User: What surface does this nanobody cover on its target, a KTSC domain-containing protein?

Target: MSEPVPAVRSKPGEYFVAAERVEVDLQFWYGDAVYEVISVPRRWGAAWMATVRQIEGLRPGIEFRAMLHVGRKVDG

Starting nanobody: QLQLVESGGGLVQAGGSLRLSCTASGSTFVMGWFRQGPGKEREFVAYILVSSGYTYYADSVKGRFTISRDNAKNTLYLQMNSLKSEDTAVYYCAAVPEDDDDTTVWGKGTRVTVSS

Co-folded model of the target and the binder:
């Protein structure tokens, strides 16, 4: 089982994840929270749109739609 | 069904400005602008997350274009400044409906021509 990758959040719902690609079951962390990609990601503009679930942290089980960018800062 | 109607395209000289508008008939999660230049694939220009107002831009337009939204009018804008001939394209409004993650709705496009 792979460890969650680190992420940087620009704001709620938008994350830059330290991974080569976004796919179902990718786990990432920001602060004290761990999130998991639970839907098949769709490319939308420069990002991947997917539903994520918080699996650790303040509100475990909450699901929300997020925009995910791969790598550190891909819009350089 | 969500529908998008663009307007504001036209002919403008290089260095000039133009503002595009797009009115949505329903609630959206994300709205954005894409463009397709002559002989090119459609490319991303900018998006805005409707609930938070966060914006994101393609590198080629950052600093020159501003995406914004009037919540009360359900209308998306693209302010285009310092236009270059490379900005010549058909500009498409696009959105993902609030209640349908699997669909992208597209407008019919508005043509922008930047002349030297």
């Amino acid at each position: 089982m792979s460890e969650p990758v680190p992420a940087v959040r620009s704001k709620p719902g938008e994350y830059f994840v330290a991974a080569e690609r976004v796919e179902v079951d990718l786990q990432f962390w920001y602060g004290d929270a761990v999130y998991e990609v639970i839907s098949v990601p769709r490319r939308w503009g420069a990002a991947w749109m997917a539903t994520v679930r918080q699996i650790e942290g303040l509100r475990p089980g909450i699901e929300f739609r997020a925009m995910l960018h791969v790598g550190r800062k891909v819009d350089g | 069904q969500l529908q998008l109607v663009e307007s504001g395209g036209g002919l403008v000289q290089a260095g000039g400005s133009l503002r595009l508008s797009c009115t949505a008939s329903g609630s959206t999660f994300v709205m954005g602008w894409f463009r397709q230049g002559p002989g090119k694939e459609r490319e991303f220009v900018a998006y805005i997350l409707v609930s938070s107002g966060y914006t994101y831009y393609a590198d080629s337009v950052k600093g020159r274009f501003t995406i914004s939204r009037d919540n009360a009018k359900n209308t998306l804008y693209l302010q285009m400044n310092s236009l270059k001939s490379e900005d010549t394209a058909v500009y498409y409004c696009a959105a993902v409906p609030e209640d349908d993650d699997d669909t992208t709705v597209w407008g019919k496009g508005t043509r922008v021509t930047v002349s030297s």

Expert: Mostly strands, where the target's hydrophobic F16, W44, M49 and M67 lie alongside its polar K11, E14, R42, R65 and H69. All structures and binding outcomes here are computer predictions, not measurements. Numbering runs sequentially along each chain, without an antibody scheme.

User: If we make Y54E, Y56L and D101Q in the nanobody, do we lose affinity?

Expert: Yes, predicted affinity falls, so the starting design remains the current lead. Originally, Y54 rests against target S10, K11 and E14, Y56 against target F16, A46 and H69, and D101 forms a salt bridge with target R65. The variant has no reliable pose, and no single mutation can be blamed.

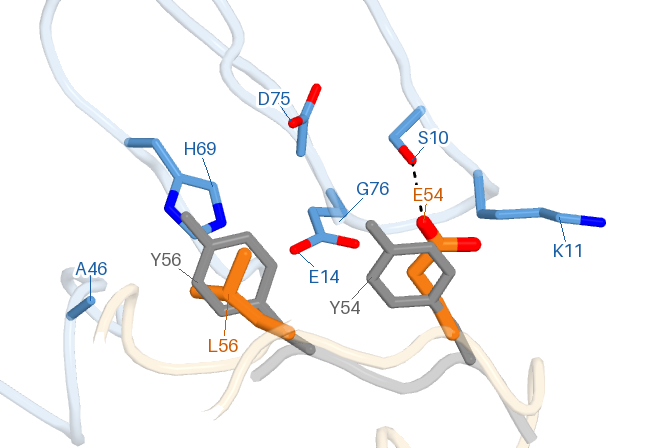
Y54E and Y56L near target S10, K11, E14, A46 and H69, with old side chains gray, new ones orange and target residues blue. These views use one predicted model apiece and draw its polar contacts as dashes; the text counts only contacts that most of the models share.

User: Choose one label for V96F: beneficial, detrimental, or neutral.

Expert: Detrimental, by prediction. V96 nestles against target W44 and M49. The variant cannot be placed with confidence, perhaps because a ring is too bulky there.

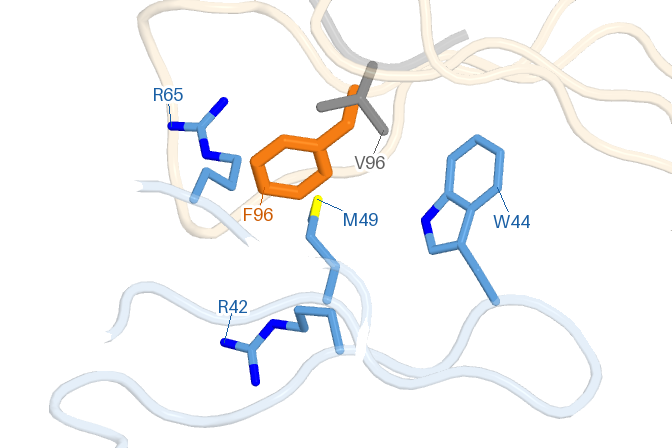
V96F beside target R42, W44, M49 and R65.

User: What's the effect of Y54F on binding?

Expert: Positive, in the prediction, and this becomes the current lead. Removing the hydroxyl costs a hydrogen bond to target E14, but the ring still lies against S10, K11 and E14 and now reaches target F16. The more hydrophobic ring may suit that aromatic neighbour better.

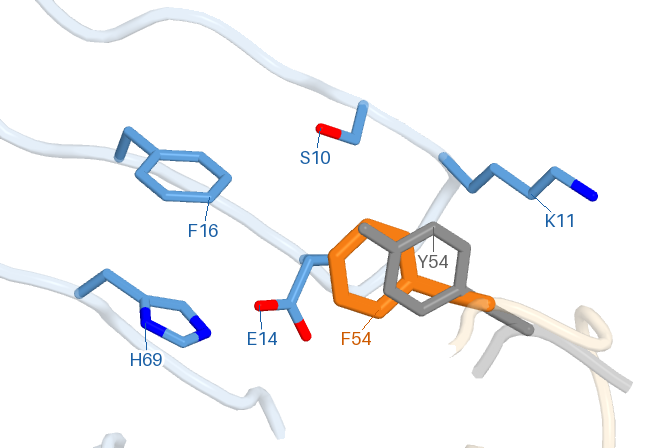
Y54F beside target S10, K11, E14 and F16.

User: Explain how L49R changes binding.

Expert: It boosts predicted binding and joins Y54F in the current lead. Leucine touches target M67; arginine keeps that contact and adds a salt bridge to target E14. The charge pairing plausibly outweighs a lost backbone hydrogen bond from binder P97 to target R65.

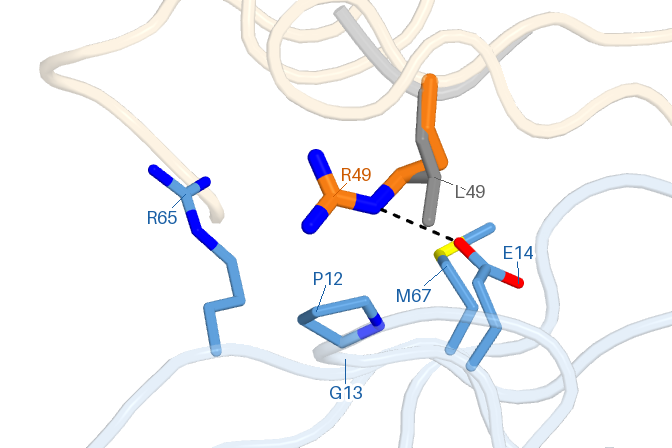
L49R near target G13, E14 and M67.

User: True or false: a variant with A95L, D101Q and T104F would outperform the current lead.

Expert: False, it is expected to underperform badly, with no dependable pose. In the lead, A95 grazes target W44, D101 contacts target R42 and R65, and T104 hydrogen-bonds to target R42 and W44. Crowding around W44 is possible, but the mutations' effects cannot be separated.

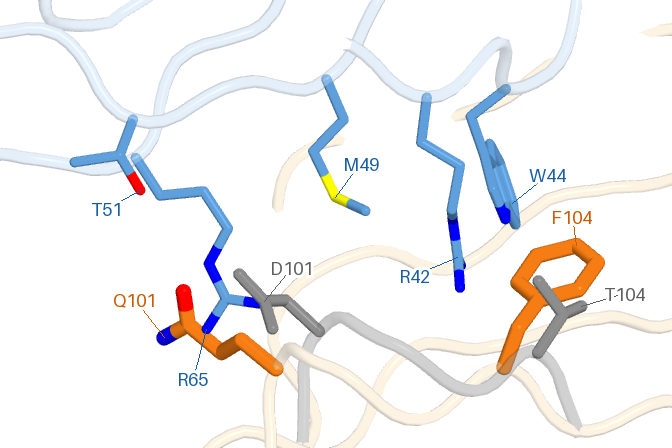
T104F and D101Q laid onto the earlier design's pose, near target R42, W44, M49 and R65.

User: Does E98D cost us affinity?

Expert: No, predicted affinity is about level, and E98 stays. The shorter aspartate loses the backbone hydrogen bond to target R65, while binder P97 and D99 each gain one. Binder D101 and T103 lose their bonds to target R42, so the loop seems to trade contacts without net benefit.

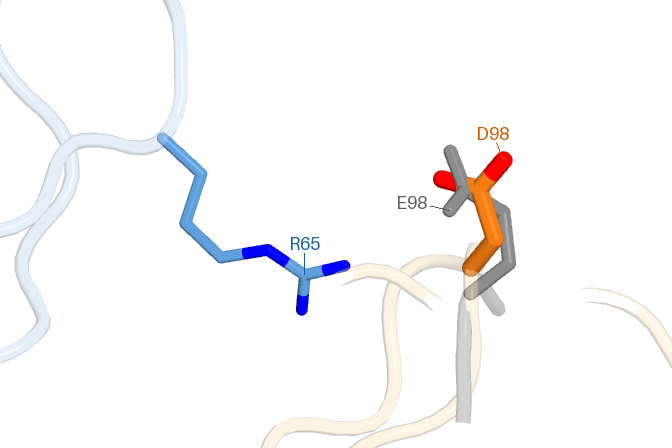
E98D beside target R65.

User: Is S51R beneficial, detrimental, or neutral?

Expert: Neutral, as modelled, so the lead is unchanged. Neither side chain makes a lasting target contact. Binder R49 gains a hydrogen bond to the backbone of target G13, with no evident payoff.

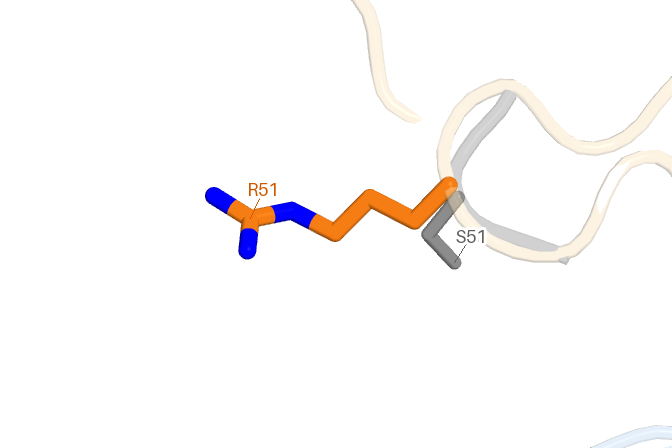
S51R, with no target residue close enough to draw.

User: What's the effect of F29T?

Expert: Negative, and the predicted loss is large. F29 lies across target M49, R65 and M67, whereas the threonine variant has no trustworthy pose. A small polar side chain probably cannot cover those methionines.

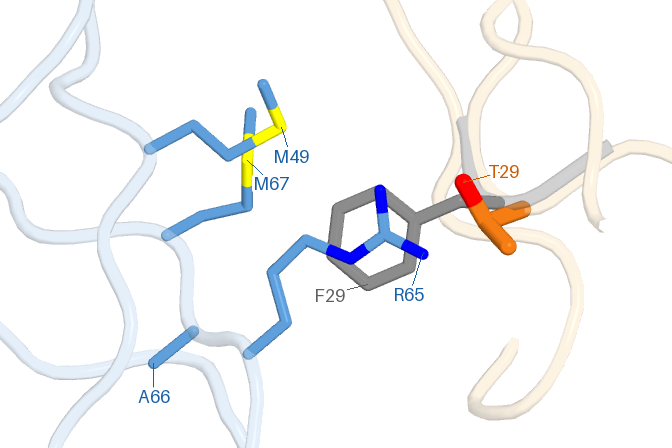
F29T laid onto the earlier design's pose, near target M49, R65 and M67.

User: Briefly, how does T104Y change binding?

Expert: It sharply erodes predicted binding. Tyrosine touches target R42 and W44 and hydrogen-bonds to the backbone of target R43, but threonine's hydrogen bonds to R42 and W44 disappear, as does binder T103's bond to R42. That network appears to need a small polar residue.

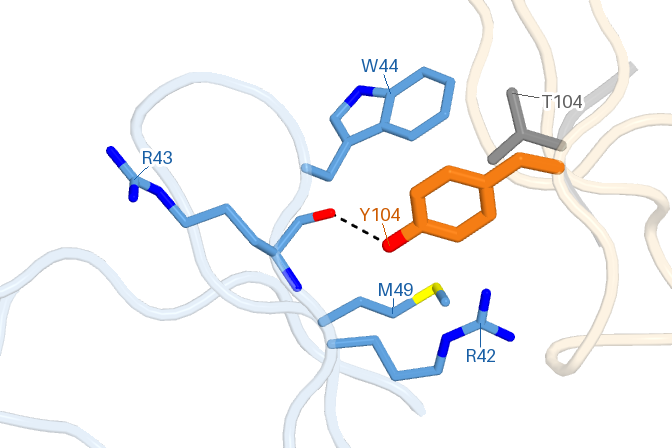
T104Y beside target R42, R43 and W44.

User: True or false: V96F, now made alongside F54 and R49, would beat the current lead.

Expert: False, it is predicted to fall far behind. The ring adds target R42 and M67 to valine's contacts, but binder F29 loses target M67, binder F34 loses target G45, and binder F44 shifts from target A46 to target W44. The extra bulk may unsettle the surrounding fit.

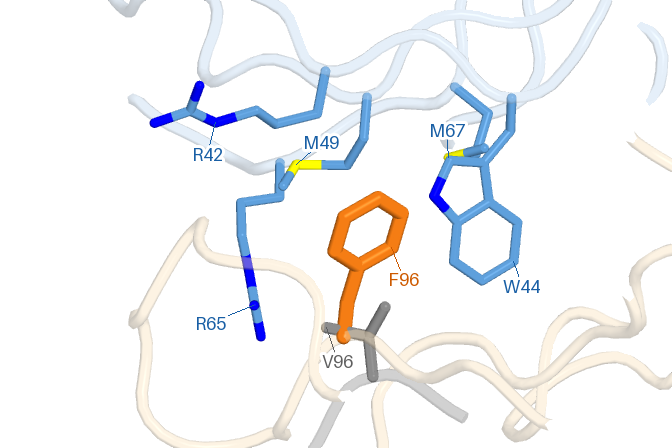
V96F among target R42, W44, M49, R65 and M67.

User: If we make D102E, do we lose affinity?

Expert: No, computed affinity is roughly kept, and D102 stays. Glutamate only brushes target R42, where aspartate makes a backbone hydrogen bond, and binder S52 loses its bond to target K11. Neither bond seems essential.

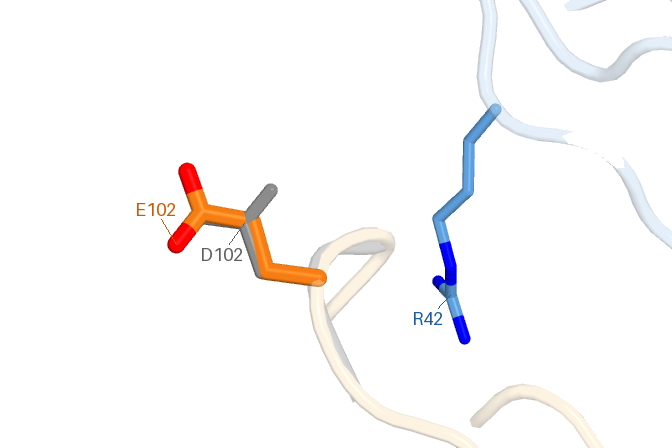
D102E beside target R42.

User: Which label fits Y47G: beneficial, detrimental, or neutral?

Expert: Detrimental, severely so in the prediction. Y47 hydrogen-bonds to target E14 and H69 and presses against target W44, M67 and H69. Glycine has no side chain for either job, which likely explains why no convincing pose emerges.

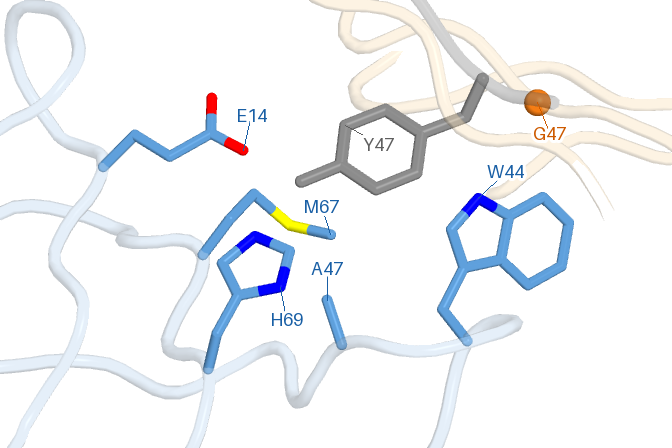
Y47G near target E14, W44, M67 and H69.

User: A verdict on the effect of F29W?

Expert: Neutral, by prediction, so F29 stays. Tryptophan covers the same target M49, R65 and M67, suggesting that either aromatic ring serves. Gains elsewhere, including a salt bridge from binder E98 to target R65, bring no clear advantage.

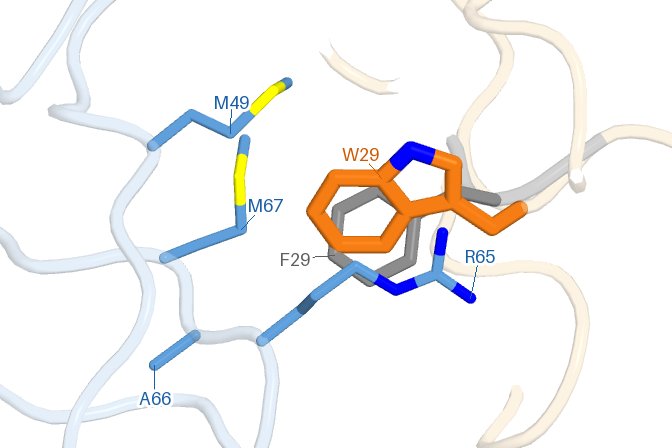
F29W against target M49, R65 and M67.

User: What does F54L do to binding?

Expert: It greatly weakens modelled binding. Phenylalanine spans target S10, K11, E14 and F16, while the leucine variant cannot be docked reliably. Hydrophobicity alone seems insufficient without a broad, flat ring.

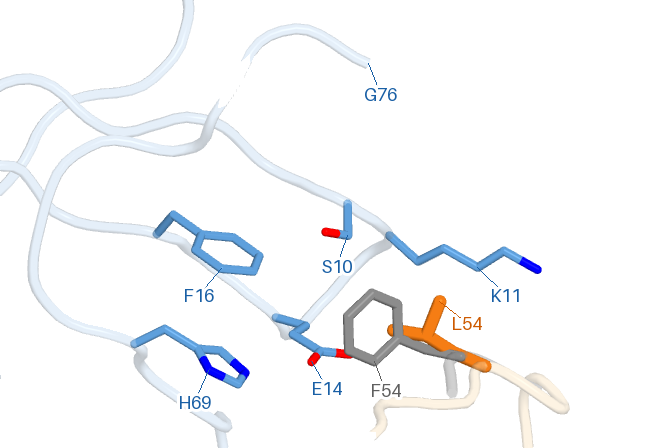
F54L near target S10, K11, E14 and F16.

User: True or false: D101Y would outperform the current lead.

Expert: False, the two are expected to roughly tie, and the lead stands. Both residues lean on target R65 and hydrogen-bond through their backbone to target R42, so the negative charge looks dispensable. Binder E98 loses its backbone bond to R65 at no apparent cost.

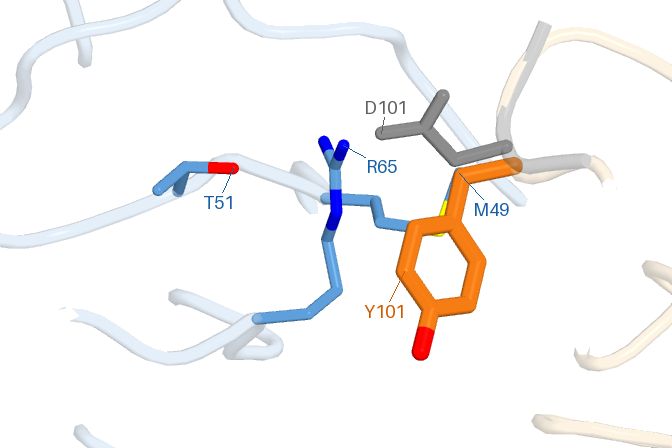
D101Y near target M49, T51 and R65.

User: Would we lose affinity with F54P?

Expert: Yes, predicted affinity falls steeply. Of the ring's target partners, proline keeps only K11. Binder S52 also loses target K11 and binder R49 loses target M67, so proline may distort the loop as well as remove the aromatic surface.

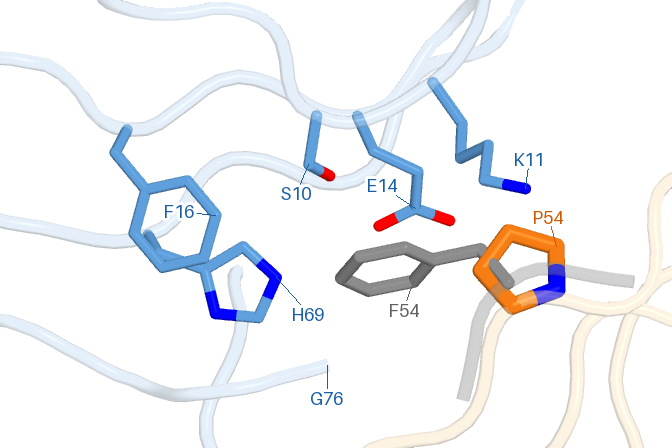
F54P near target S10, K11, E14 and F16.

User: Choose one label for R49N, S51R and D101L together: beneficial, detrimental, or neutral.

Expert: Beneficial, as predicted, and all three enter the current lead. N49 hydrogen-bonds to target E14 in place of the salt bridge and gives up target M67. R51 just skims target R65. L101 keeps aspartate's contacts and adds a backbone hydrogen bond to R65, which also gains a salt bridge from binder D102. Binder Y47 now also rests against E14, while binder S52 and E98 lose backbone bonds. S51R alone is neutral, but the gain cannot be assigned to any one mutation.

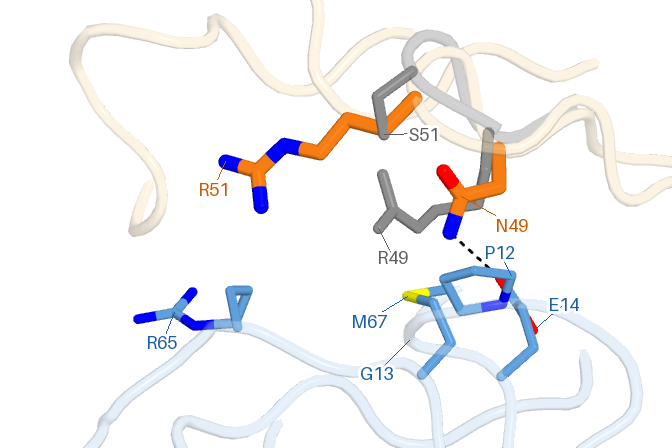
R49N and S51R near target G13, E14, R65 and M67.

User: Which design is best overall?

Expert: That one, carrying L49N, S51R, Y54F and D101L relative to the start. It is predicted to bind far better than the starting nanobody, with moderate confidence in the modelled interface.

Final nanobody: QLQLVESGGGLVQAGGSLRLSCTASGSTFVMGWFRQGPGKEREFVAYINVRSGFTYYADSVKGRFTISRDNAKNTLYLQMNSLKSEDTAVYYCAAVPEDDLDTTVWGKGTRVTVSS

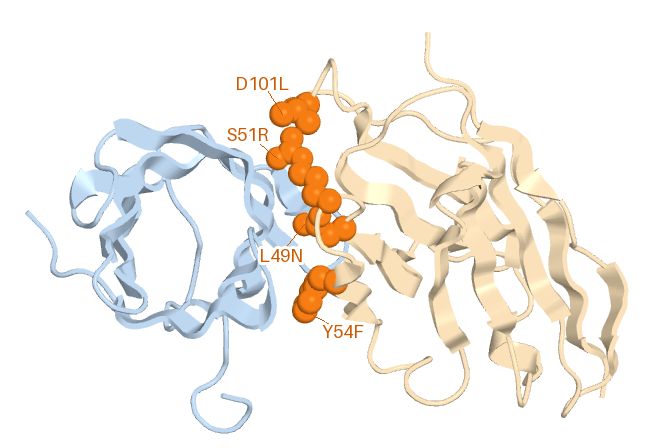
The final complex, with the target pale blue, the binder pale orange and side chains that differ from the start as orange spheres.

User: What does this target want from a binder?

Expert: The predictions favor aromatic cover across its strands: phenylalanine or tryptophan at binder position 29 over target M49 and M67, tyrosine at 47 reaching target E14 and H69, and phenylalanine at 54 beside target F16. Around target W44 they prefer compact residues, valine at binder position 96 and hydrogen-bonding threonine at 104. Binder V30, F34, F44, Y56 and A94 also line the interface, though no variant isolates their roles.

They also favor a polar partner for target E14 at binder position 49, either arginine or, with its accompanying mutations, asparagine. Binder positions 51, 98, 101 and 102 look more tolerant. They argue against removing the aromatic rings at 29, 47 or 54, and against adding bulky ones at 96 or 104.